Client: The target is a bacterial DUF3806 domain-containing protein. Which site does my 92-residue minibinder cover?

Target sequence: MADDGFAALRLHSDAEFQSWLARDVEARDELYELIGHELGIGPASLDELEAFLLNRYPGPDDALRLDQRPVTDAAARHTGLVLVLGINGATWDIDLTDTDDAYYRLPVVRLPDGSAECPLSLVTAALDRRTGDYLSGVTGYLIEQHDTAD

Starting binder: SLKEVLERFKEVEERIKEGTMTYEEVKREVDEIEKIAKKYPELYRKSKKMIERMKEAIEKGDFGKGGRHYFGFLLSQVNVVVKILIKREKEQ

Backbone model:
Amino acid sequence: MADDGFAALRLHSDAEFQSWLARDVEARDELYELIGHELGIGPASLDELEAFLLNRYPGPDDALRLDQRPVTDAAARHTGLVLVLGINGATWDIDLTDTDDAYYRLPVVRLPDGSAECPLSLVTAALDRRTGDYLSGVTGYLIEQHDTAD
Amino acid sequence: SLKEVLERFKEVEERIKEGTMTYEEVKREVDEIEKIAKKYPELYRKSKKMIERMKEAIEKGDFGKGGRHYFGFLLSQVNVVVKILIKREKEQ
């Protein structure tokens, strides 16, 4: 079995993270063009994204191939966008120091309580579980939990 | 062994997907997952945050479909750590 398969998607510096952020709209637009239309920004849009991914990839390893990185990265961006827009105070972040962090050097959505959710990991988990409503289920849950928080 | 850990945790993950676990069964499985993970120091260090999040989800008691998906997601991330550690053992 390969490592977690994310080595090619890990960022190496804050400068790379800022560059990654700056390319967000462009990267997602390339995905939407491949899908054939733009996606909405609520959790329901993730069912359509998930259907596209499940049809395109038999499993997560197929999505993590080098030639598929732009699509998989863009899918993670859209998934994270749903969280950032759905949860007040959520922002993109990255941990460049804690090598024991499961999401070390991966873009995460940092939630208001300080916890991190990794959209790339969500995408690969959805491809492994293949339920069709995994992304919308998880993101909807997180939005609900933080809509009534505090 | 780590291979046995992976088999055990994947079994729990599958039961969560099926939606066949009661609240008390989920609570017991999380306690067992933590107990097992603590036997492997590197696994525990790398998965501790996910395990803590699983415990928090249980305390809130929200096991609708979304909650079960989130719980399963957290466990799947623990399983990724287990797979990584298995690979490292083979490389040594």

Consultant: Mainly the target's helical surface from Ser121 to Gln145, plus acidic loops around Asp100 and the N-terminus. All structures and binding effects here are computed estimates, untested by experiment.

Client: Does the binder variant H69Y outperform the starting design?

Consultant: Yes, it is predicted to bind far better and becomes the current lead. On helix 4, histidine already touches target Thr131 and Tyr134 and hydrogen-bonds to Asp133. Tyrosine keeps those contacts, adds packing against target Asp133 and Gly137, and bonds through its backbone to Tyr134. The larger ring probably fills this patch better.

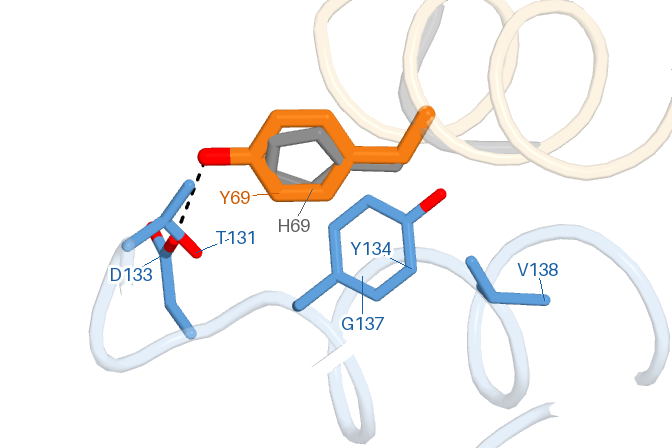
H69Y, with the old side chain gray, the new one orange, and target Thr131, Asp133, Tyr134, Gly137 and Val138 blue. Throughout, dashed lines are the polar contacts of just the one model drawn; the discussion ignores those that don't recur across predictions.

Client: Is K46G bad news for binding?

Consultant: Yes, predicted binding weakens. Glycine removes this helix 3 position's salt bridge to target Asp100 and may loosen the helix. Binder Lys49 also loses its bridge to target Asp101, and new contacts elsewhere evidently don't compensate.

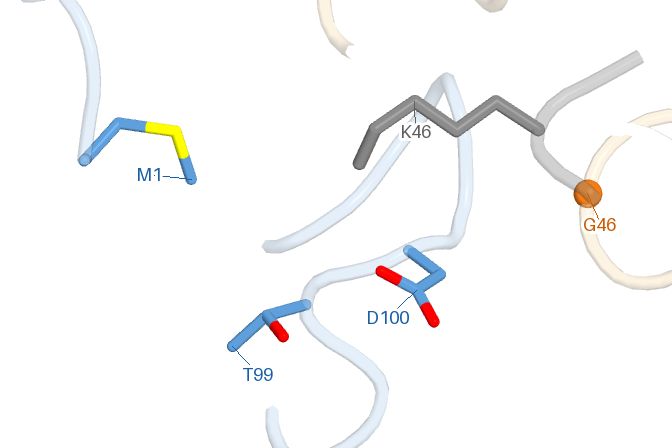
K46G beside target Met1, Thr99 and Asp100.

Client: Does K87Y make a better or a worse binder?

Consultant: Neither; the prediction is comparable. Late in helix 4, a salt bridge to target Asp3 gives way to packing against Ala2, apparently an even trade. The current lead keeps lysine.

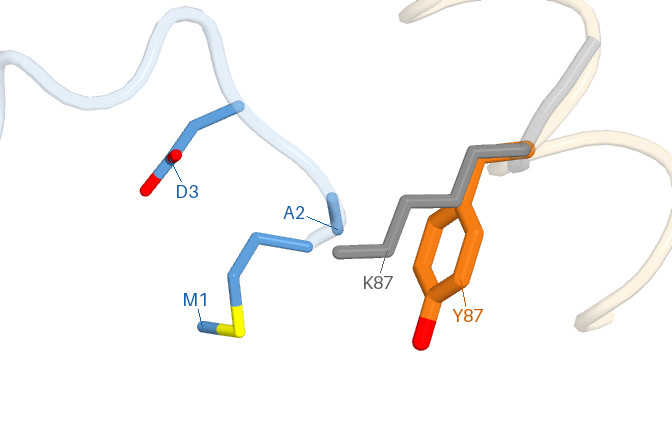
K87Y beside target Met1, Ala2 and Asp3.

Client: Does the K46Y variant retain less affinity than the current lead?

Consultant: Yes, it is expected to retain less. Tyrosine rests against target Met1 instead of pairing with Asp100, seemingly a poor exchange. Binder Arg53 also loses its links to target Asp113 and Ser115.

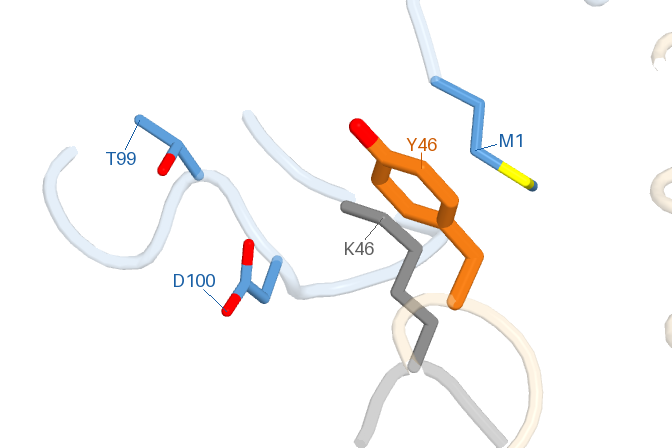
K46Y beside target Met1, Thr99 and Asp100.

Client: Does K46M leave affinity intact?

Consultant: No, computed affinity drops. Methionine resembles lysine in shape and still reaches target Asp100, but cannot form a salt bridge. Together with glycine and tyrosine, that suggests positive charge matters here, so binder Lys46 stays.

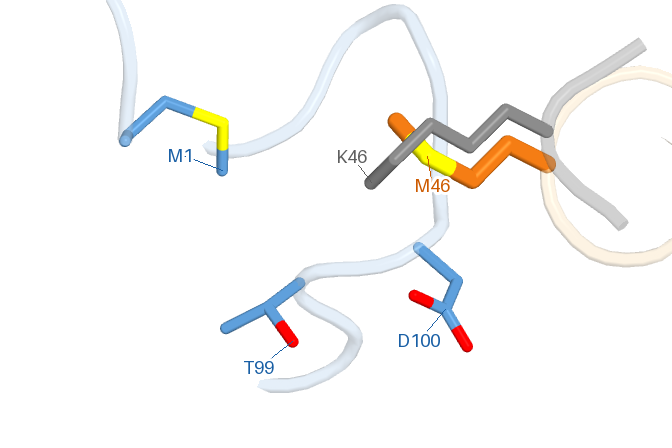
K46M beside target Met1, Thr99 and Asp100.

Client: Does V81Y outperform the current lead?

Consultant: No, it is predicted to underperform. Neither residue at this helix 4 position contacts the target consistently, so direct contacts don't explain the loss. The bulky ring may disturb its neighbors.

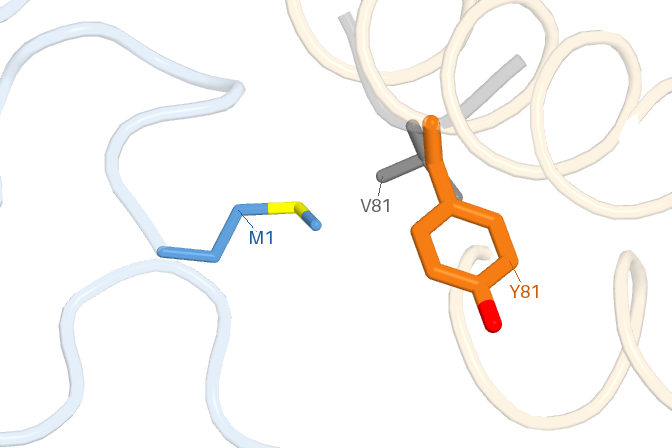
V81Y with target Met1.

Client: Is G66I bad news?

Consultant: Yes, predicted binding is far worse. This helix 4 glycine just grazes target Gly137 and Tyr141, and a branched side chain probably has no room there. The variant cannot be placed reliably on the target, so crowding remains an inference.

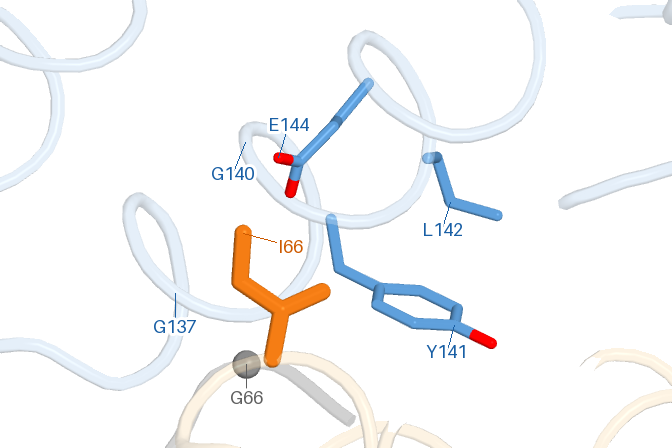
G66I overlaid on the earlier design's pose, with target Gly137, Gly140, Tyr141, Leu142 and Glu144.

Client: Is the binder better or worse with V80K?

Consultant: Better, by prediction, and this variant becomes the current lead. The helix 4 valine only brushes target Asp4, lysine finds no lasting partner, and some polar contacts elsewhere disappear. The contacts don't explain the gain, though longer-range attraction to the acidic target is plausible.

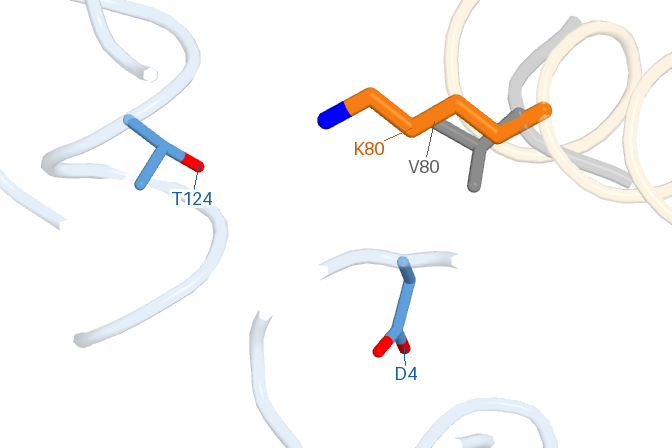
V80K with target Asp4 and Thr124.

Client: Does the K17V variant retain less affinity?

Consultant: No, it is predicted to hold more, so the substitution joins the current lead. On helix 1, lysine lies against target Arg129, while valine touches both Arg129 and Tyr134. It probably helps by adding nonpolar contact and removing a positive charge beside another.

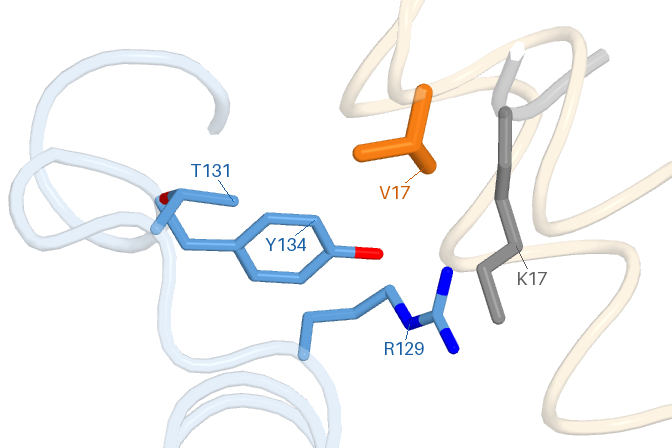
K17V beside target Arg129, Thr131 and Tyr134.

Client: Does D62S leave affinity intact?

Consultant: Yes, modeled affinity is about the same. The binder's loop aspartate sits near the similarly charged target Glu144, whereas serine merely skims Tyr141. Relieving that apparent repulsion brings no clear benefit, and aspartate stays.

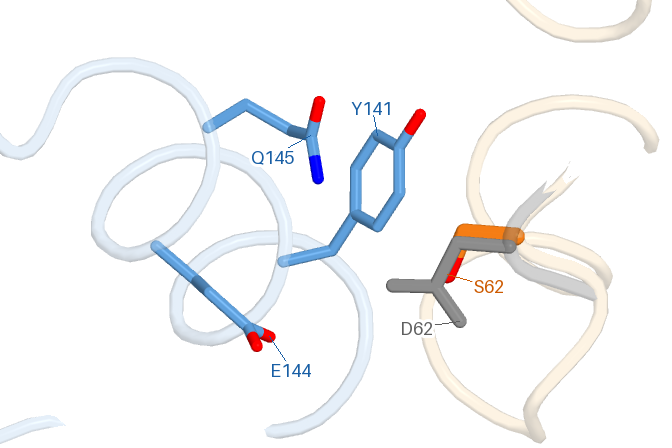
D62S beside target Tyr141, Glu144 and Gln145.

Client: Does I84T outperform the current lead?

Consultant: No, they are predicted to perform alike, and isoleucine stays. Threonine gives up this helix 4 position's packing against target Met1 and Asp3. That packing may be worth little, or a new hydrogen bond from binder Lys87 to the target's Asp3 backbone may offset it.

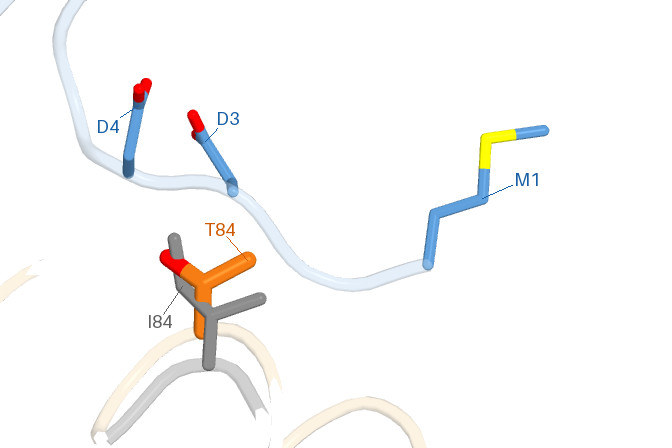
I84T with target Met1, Asp3 and Asp4.

Client: Is K65E bad news for binding?

Consultant: Yes, computed binding weakens. Early in helix 4, lysine forms a salt bridge with target Asp133. Glutamate puts a negative charge beside that same aspartate, presumably turning attraction into repulsion.

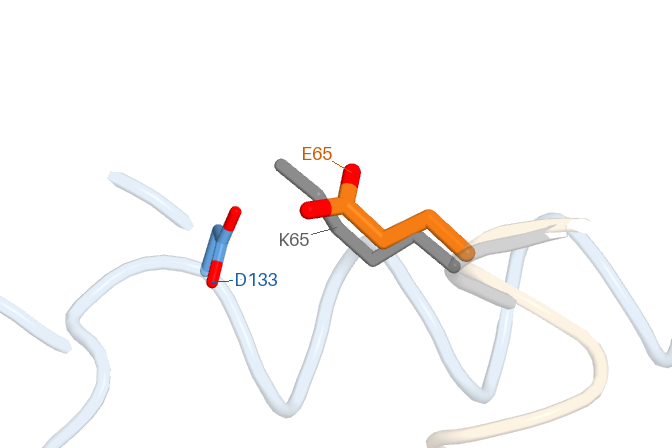
K65E beside target Asp133.

Client: Does V81L give a better or a worse binder?

Consultant: Neither; expected binding is comparable, and valine stays. In the current lead, valine touches target Met1, a contact leucine loses. The bridge from binder Lys46 to target Asp100 also disappears, as with I84T, so that bridge alone may not explain the preference for Lys46.

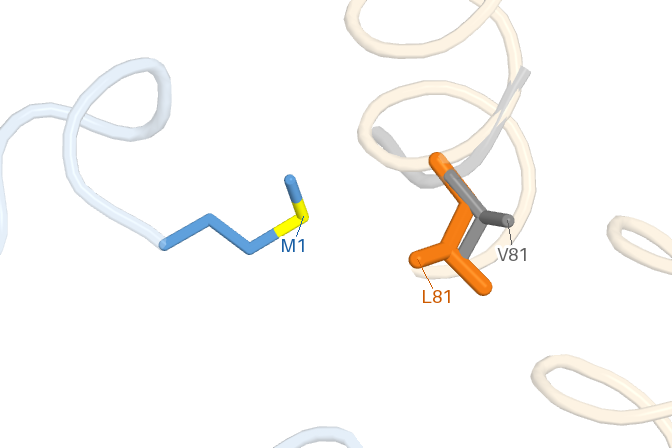
V81L with target Met1.

Client: Does the S76Y variant retain less affinity?

Consultant: No, predicted affinity is about the same, so it isn't carried forward. The helix 4 serine hardly reaches target Ala125, while tyrosine lies against Thr124, Ala125 and Asp128 and hydrogen-bonds to Thr124. The cost of displacing water from polar groups might cancel the added contacts.

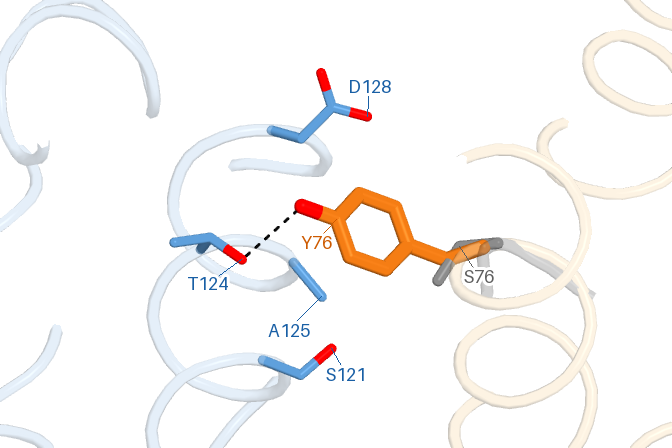
S76Y beside target Ser121, Thr124, Ala125 and Asp128.

Client: Does Y69E leave affinity intact?

Consultant: No, modeled affinity drops. The ring's packing against target Thr131, Asp133 and Tyr134 goes, along with this position's hydrogen bonds. Glutamate also brings a negative charge near target Asp133, probably compounding the loss.

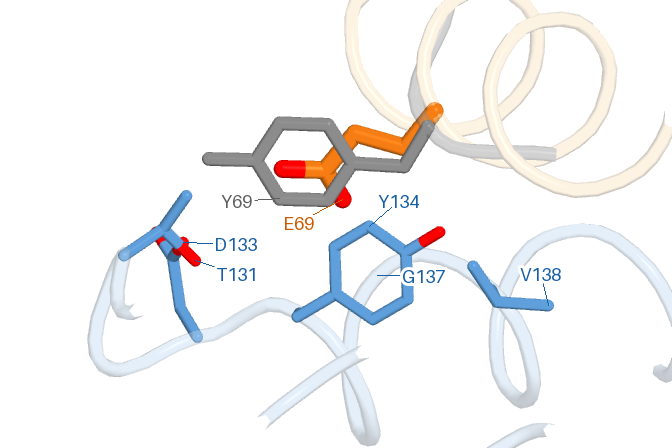
Y69E beside target Thr131, Asp133, Tyr134, Gly137 and Val138.

Client: Does Y69H outperform the current lead?

Consultant: No, restoring histidine is predicted to weaken binding. It hydrogen-bonds to target Thr131 and Asp133 and touches Asp133, Tyr134 and Gly137, but loses the Thr131 packing and the backbone bond to Tyr134. Tyrosine's advantage seems to lie in its fit.

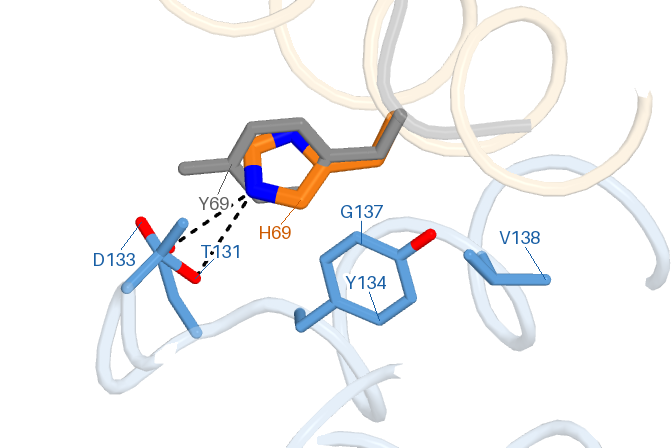
Y69H beside target Thr131, Asp133, Tyr134, Gly137 and Val138.

Client: Is K60I bad news?

Consultant: No, the prediction is neither good nor bad. At the end of helix 3, isoleucine keeps lysine's packing against target Gln145 but loses the hydrogen bond, which may contribute little. Lysine stays.

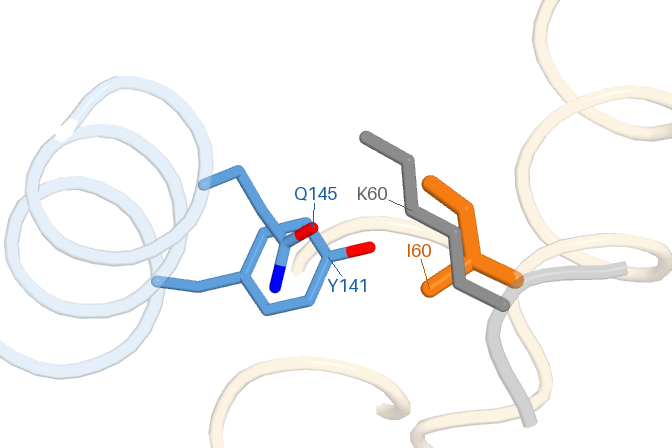
K60I beside target Tyr141 and Gln145.

Client: Which design is best overall?

Consultant: The one carrying H69Y, V80K and K17V. It is predicted to bind far better than the start, with a confidently modeled interface.

Final binder: SLKEVLERFKEVEERIVEGTMTYEEVKREVDEIEKIAKKYPELYRKSKKMIERMKEAIEKGDFGKGGRYYFGFLLSQVNKVVKILIKREKEQ

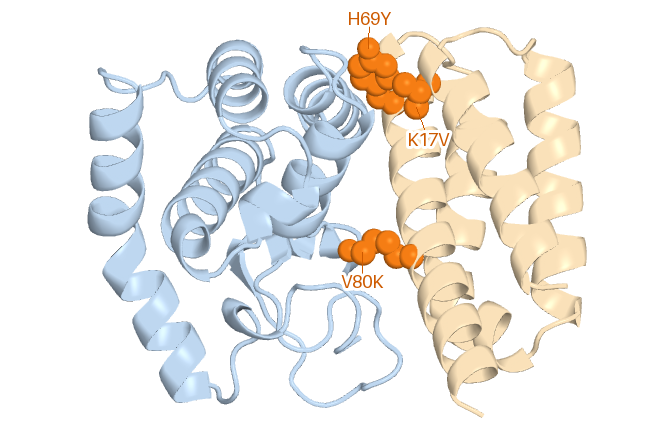
The final complex, with the target pale blue, the binder pale orange, and the substituted side chains Val17, Tyr69 and Lys80 as orange spheres.

Client: What does this target want from a binder?

Consultant: The predictions favor an aromatic core on helix 4, with binder Tyr69 against target Thr131, Asp133 and Tyr134. Binder Tyr70 and Phe73 also pack against the target's helical surface, though no variant tests them. Nonpolar valine is preferred over lysine at binder position 17, beside target Arg129.

Around that core, they favor positive charge: binder Lys46 near target Asp100, binder Lys65 near target Asp133, and binder Lys80 without a fixed partner. They argue against acidic residues at binder positions 65 and 69, uncharged ones at 46, a large ring at 81 and, above all, bulk in place of Gly66. Binder positions 60, 62, 76, 84 and 87 tolerate the substitutions tried, without predicted gain.